Researcher: The target is 3-dehydroquinate dehydratase from Cellulomonas.

Target sequence: MTGGMTGDGATPSTGPAGDPSGVRTLTLRGTTLGRGVPAVCVPLVAATPQAAAQDARTLPPGAADVVEVRLDHVRGSAQDPGLVTATLDAVRAVLPAHVPVLATFRSAREGGAQPADDAAYAAVVRAALASGTADAVDVELATPAAVRDDLLAAAREQGVPVVVSTHDFAGTPDADALVDVLRRQRDVGADVCKVAVMPHDADDVLTLLRATRAFAREADRPVVAIAMGGLGVVTRIAGEVFGSALTFGAVGATSAPGQVDALRLREVLALVHDAL

Starting minibinder: NRQWARILRKLAEILEQLAKSASPEVREVLQEVIEELRELAEEAEGDDDDDDDDDAFRRRFAA

Modeller: Every structure and binding outcome here is a computed prediction, with no experimental measurement behind it.

Researcher: The binder's Ile14, in helix 1, rests against target Leu271 and Val272. Assuming the I14Q variant were built, would it outbind the starting design?

Modeller: Probably not; it is predicted to fall far short, with no reliable binding arrangement. Glutamine's polar amide likely gives up water without finding hydrogen-bond partners on this nonpolar patch. The starting design remains the baseline.

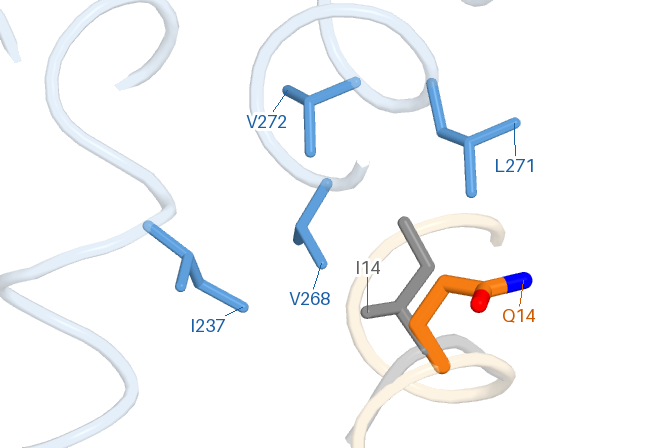
I14Q, overlaid on the earlier pose near target Leu271 and Val272, with the old side chain gray, the new one orange and target residues blue. Dashes in these pictures mark polar contacts in a single prediction; the text counts only contacts that most of the models share.

Researcher: Gln3, also in binder helix 1, makes no lasting target contact. Would you expect Q3R to loosen the hold?

Modeller: No, the predicted hold tightens, and this becomes the baseline. Arg3 makes no lasting contact either. Binder Phe57 now meets target Phe242, but the contacts don't explain how the change helps.

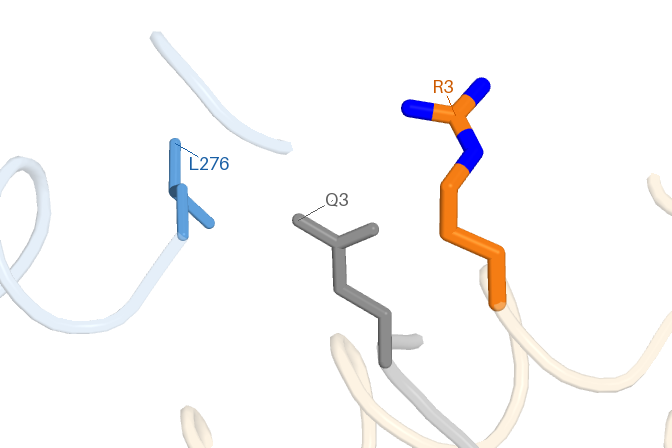
Q3R, shown with target Leu276.

Researcher: Binder Leu18 in helix 1 touches target Val268, while Leu30 and Glu36 in helix 2 touch target Val233 and Leu206. Would L18F, L30H and E36D together be worth keeping?

Modeller: No, predicted binding declines, so the baseline stands. Phe18 spreads across target Val233, Ile237, Val260, Arg264 and Val268, and His30 hydrogen-bonds to the backbone of target Gly230. However, Asp36 lies near target Asp203, and repulsion between their negative charges may outweigh those gains.

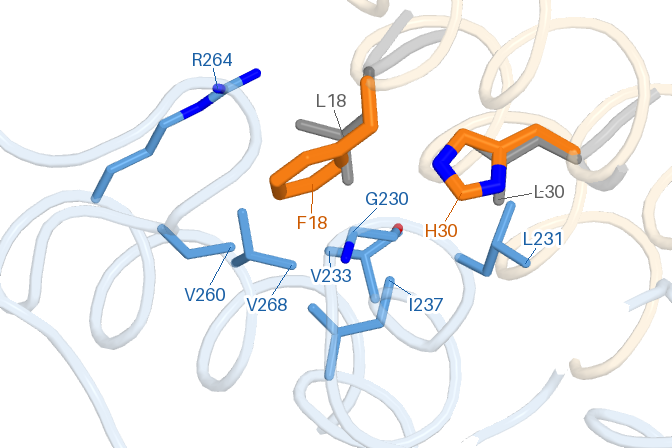
L18F and L30H near target Gly230, Val233 and Val268, with the old binder overlaid on the new pose.

Researcher: Binder Trp4 lies against target Arg213 and Val241, and Glu36 against target Leu206. Would a variant with W4M and E36Q beat the baseline?

Modeller: Probably not; it fares far worse in the prediction and finds no convincing placement. Methionine lacks tryptophan's broad ring, and glutamine removes a charge. Either loss could be responsible.

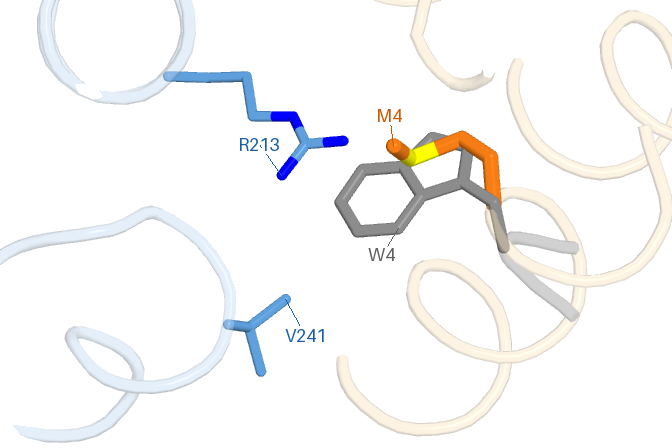
W4M, overlaid on the earlier pose beside target Arg213 and Val241.

Researcher: Back to binder Leu18 and Leu30, against target Val268 and Val233. Would you expect L18F and L30H, without E36D, to weaken the grip?

Modeller: No, the modelled grip strengthens, giving a new baseline. The binder shifts, Phe18 again covers the patch from target Val233 to Val268, and His30 sits against target Leu231 and Val233. The larger phenylalanine plausibly buries more nonpolar surface, though the two changes share the credit. The comparison also singles out E36D as the earlier liability.

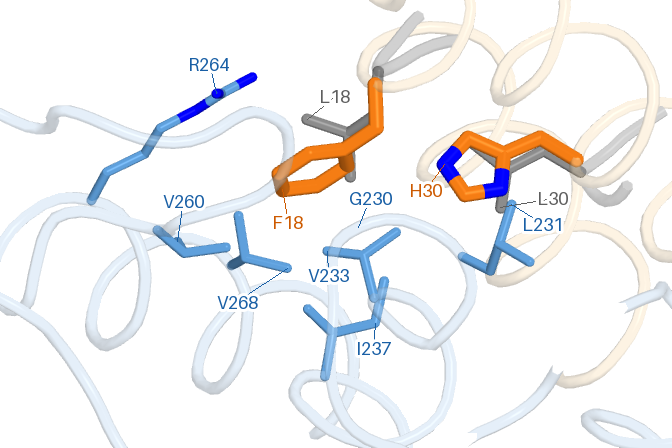
L18F and L30H near target Leu231, Val233 and Ile237, with the old binder overlaid on the new pose.

Researcher: In binder helix 2, Val29 touches target Asp201, Ala202 and Leu231, while Gly46 has no steady contact. Are V29S and G46D worth adopting?

Modeller: No, predicted binding drops sharply, and no dependable complex emerges. Serine may be too small and polar to replace valine's packing, but Asp46 could also disturb the binder's fold.

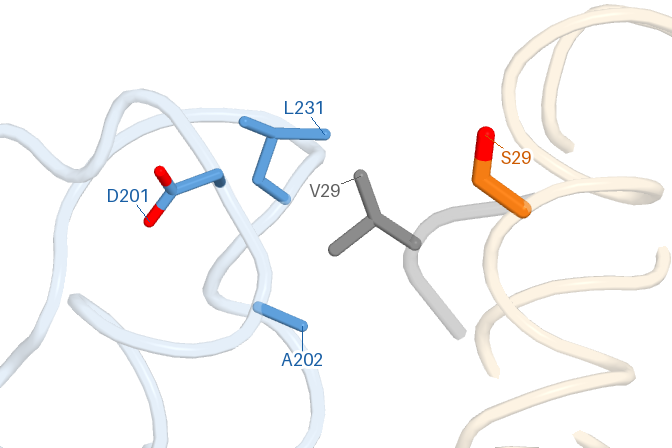
V29S, overlaid on the earlier pose near target Asp201, Ala202 and Leu231.

Researcher: Binder Leu11 meets target Val234, Ile237 and Ala238. Binder Val26 shares target Leu231 with Val29. Would L11M, V26T and V29A together outdo the baseline?

Modeller: Probably not; predicted binding is far poorer, with no trustworthy docking position. Methionine is more flexible, threonine more polar and alanine smaller than what they replace, so packing may suffer along both helices.

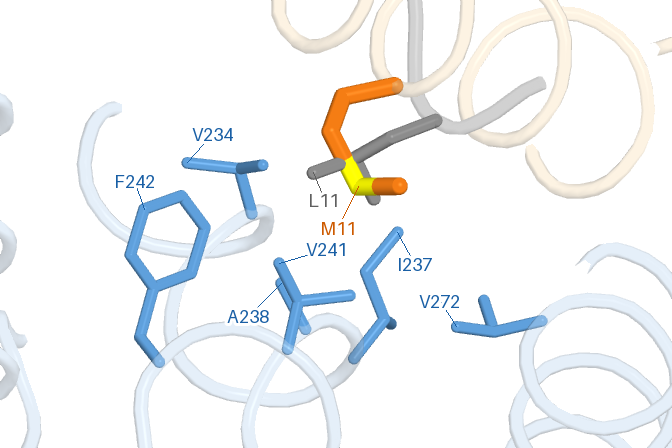
L11M, shown with target Val234, Ile237 and Ala238.

Researcher: Phe61, in binder helix 3, contacts target Leu206 and Arg210, and its backbone hydrogen-bonds to that arginine. Would F61Y loosen the hold?

Modeller: No, the computed hold is about the same, and the baseline stays. Tyr61 keeps no steady target contact, so the contacts don't account for the tie. Perhaps this position contributes little.

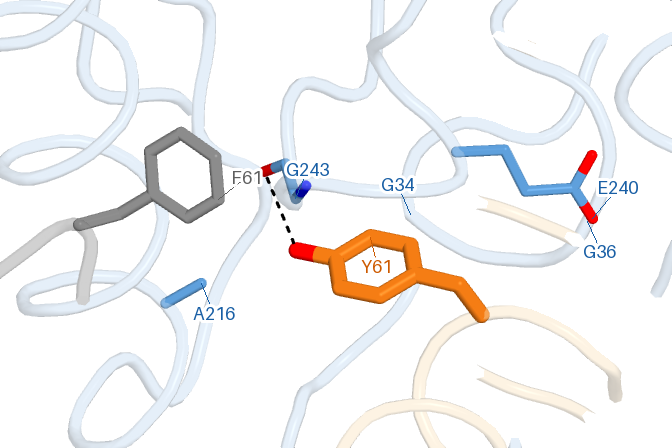
F61Y near target Ala216, Glu240 and Gly243, with the old binder overlaid on the new pose.

Researcher: Binder Arg6 grazes target Ala275, Lys10 rests on it, and Ile14 now touches target Ile237 and Val268. Would R6P, K10R and I14S be worth keeping?

Modeller: No, predicted binding falls steeply, leaving the binder's placement uncertain. Proline tends to break helices, and serine at 14 would echo the polar mismatch of glutamine. The mild K10R change can't be judged separately.

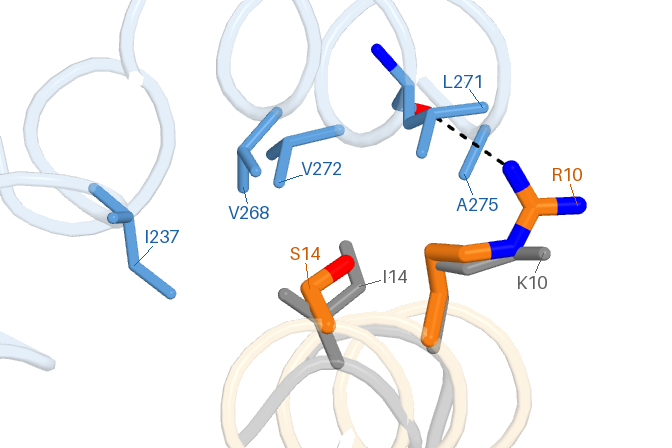
I14S and K10R, shown with target Ile237, Val268 and Ala275.

Researcher: Binder Ile14 sits on target Ile237 and Val268, Leu37 in helix 2 brushes target Phe242, and Arg58 in helix 3 has no lasting contact. Would I14L, L37F and R58D beat the baseline?

Modeller: Most likely, yes; the variant is predicted to bind better and becomes the baseline. Leu14 meets target Leu271, and Phe37 reaches target Leu209, Val234 and Phe242. Asp58 forms salt bridges with target Arg213 and Arg217, and binder Glu36 gains one with target Arg210. Fuller nonpolar packing and complementary charge probably help, though no single change is isolated.

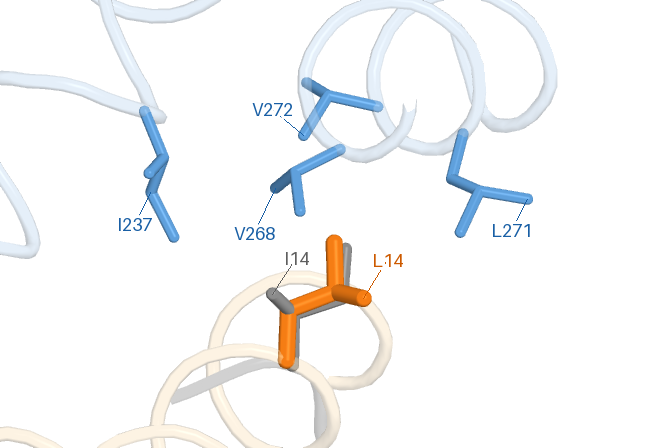
I14L, shown with target Ile237, Val268, Leu271 and Val272.

Researcher: Binder Val26 lies against target Gly230 and Leu231. Would you expect V26A to weaken binding?

Modeller: No, predicted binding is essentially unchanged, so the baseline keeps valine. Ala26 only skims those residues, but binder Glu25 and Ile7 pick up contacts that may compensate.

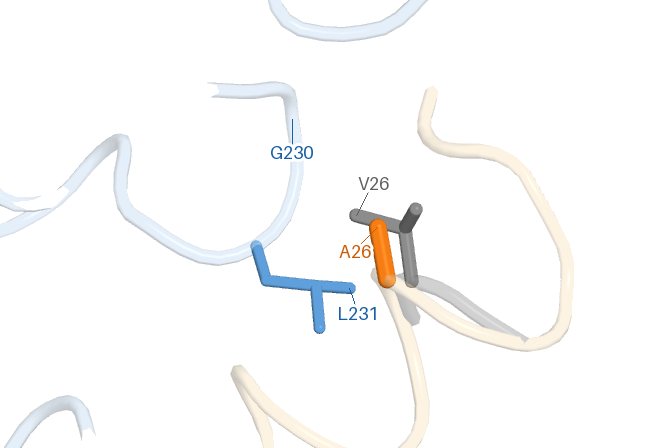
V26A beside target Gly230 and Leu231.

Researcher: Glu32, in binder helix 2, touches target Ala202. Is E32H worth adopting?

Modeller: Not especially; computed binding barely changes, and glutamate stays. His32 touches the same alanine, suggesting that this contact needs no negative charge.

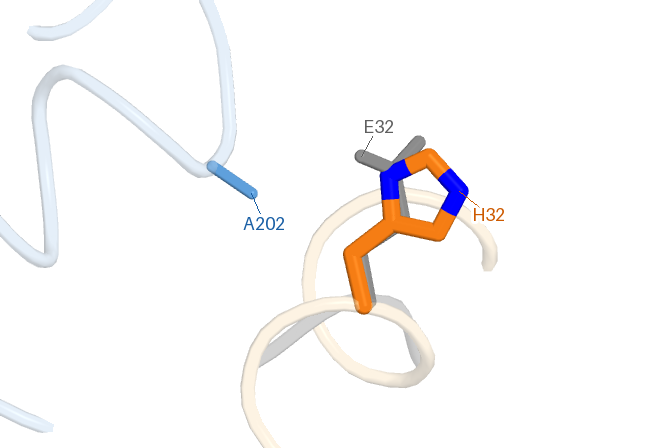
E32H beside target Ala202.

Researcher: Asp54, in binder helix 3, forms a salt bridge with target Arg213. Would a D54N variant surpass the baseline?

Modeller: Probably not; it is predicted to bind more weakly. Asn54 still touches Arg213 but loses the salt bridge, and binder Trp4 loses contact with that arginine. Because asparagine is nearly aspartate's size, the missing charge is the likely cause.

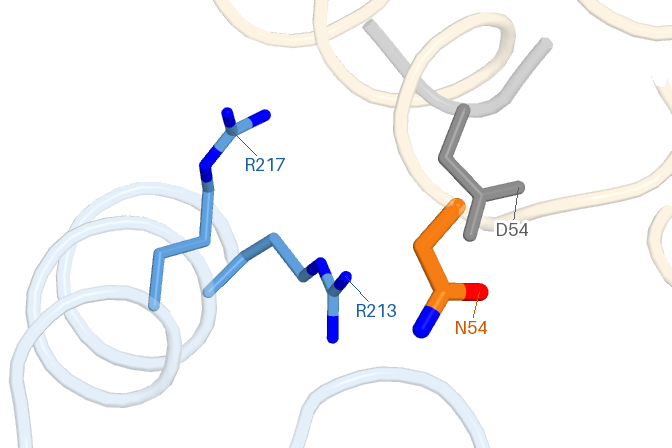
D54N, shown with target Arg213 and Arg217.

Researcher: Ala63, at the binder's tail, just grazes target Arg210. Would A63D loosen the hold?

Modeller: No, the predicted hold is much the same, and alanine stays. Asp63 also only grazes Arg210. An acid apparently gains little from a nearby arginine unless it is positioned to pair with it.

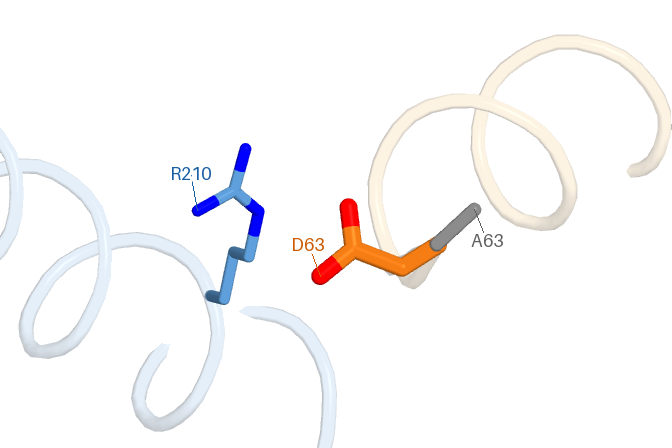
A63D near target Arg210.

Researcher: Binder Leu14 touches target Leu271, Phe18 covers the patch around target Ile237, and Asp58 pairs with target Arg213 and Arg217. Would L14Y, F18L and D58N be worth keeping?

Modeller: No, predicted binding declines greatly, with no credible bound arrangement. Tyrosine may crowd position 14, leucine offers less surface at 18, and asparagine cannot form salt bridges. Their separate costs are unknown.

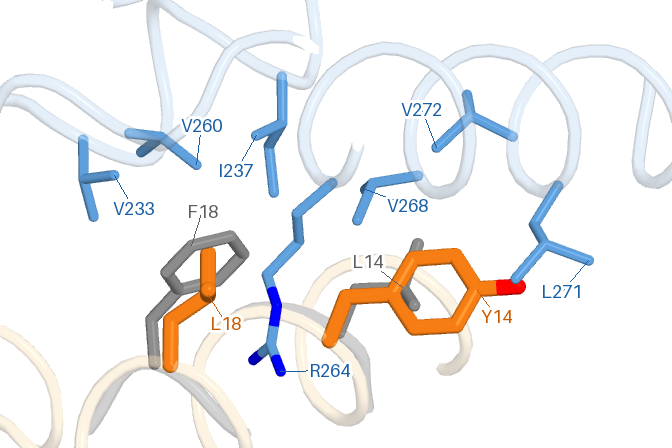
F18L and L14Y, shown with target Ile237, Val268 and Leu271.

Researcher: Binder Arg6 hydrogen-bonds to the backbone of target Ala275. Binder Leu11 contacts target Ala238, Val241, Phe242 and Val272, and Leu15 meets target Val234. Would R6L, L11F and L15F beat the baseline?

Modeller: Probably not; the prediction is far worse and settles on no reliable complex. Leucine's side chain cannot hydrogen-bond, and the added rings may overfill space that leucines already occupy well.

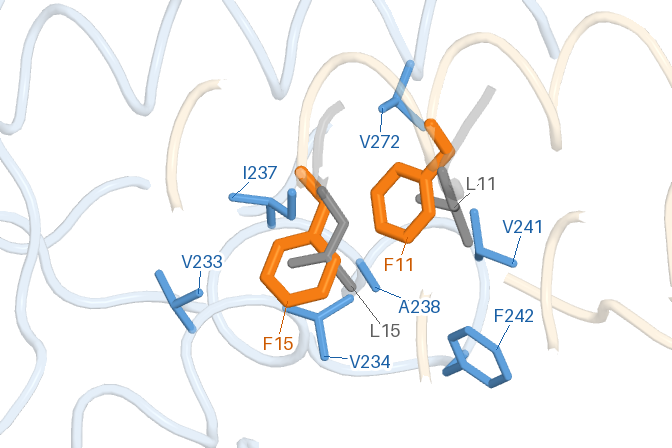
L11F and L15F, shown with target Val234, Ala238, Val241 and Phe242.

Researcher: Which design comes out best overall?

Modeller: The one carrying Q3R, I14L, L18F, L30H, L37F and R58D. It has a confidently modelled interface and is predicted to bind far better than the start.

Final sequence: NRRWARILRKLAELLEQFAKSASPEVREVHQEVIEEFRELAEEAEGDDDDDDDDDAFDRRFAA

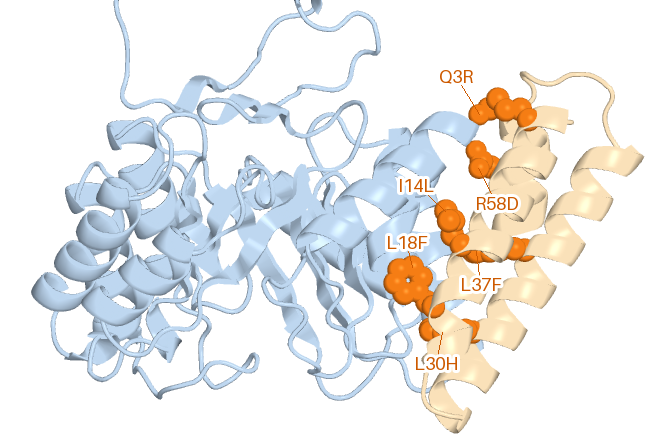
The final complex, with the target pale blue, the binder pale orange and side chains that differ from the start as orange spheres.

Researcher: What does this target want from a binder?

Modeller: The predictions favor a fitted nonpolar core with acids alongside it. On the binder, that means Trp4, Ile7 and leucines at 11, 14 and 15 along helix 1, with Val29 and Val33 on helix 2. Phe18 covers the target's Ile237 patch beside His30, and Phe37 reaches target Phe242, though these arrived in groups of changes. Binder Glu36, Asp54, Asp55 and Asp58 pair with the target's Arg210, Arg213 and Arg217. Binder positions 26, 32, 61 and 63 tolerate the single changes tried.

The predictions argue against a polar residue at binder position 14, shortening Glu36 to aspartate near target Asp203, and neutralizing Asp54. Less certainly, they discourage proline in helix 1, shrinking Val29 and putting rings at 11 and 15.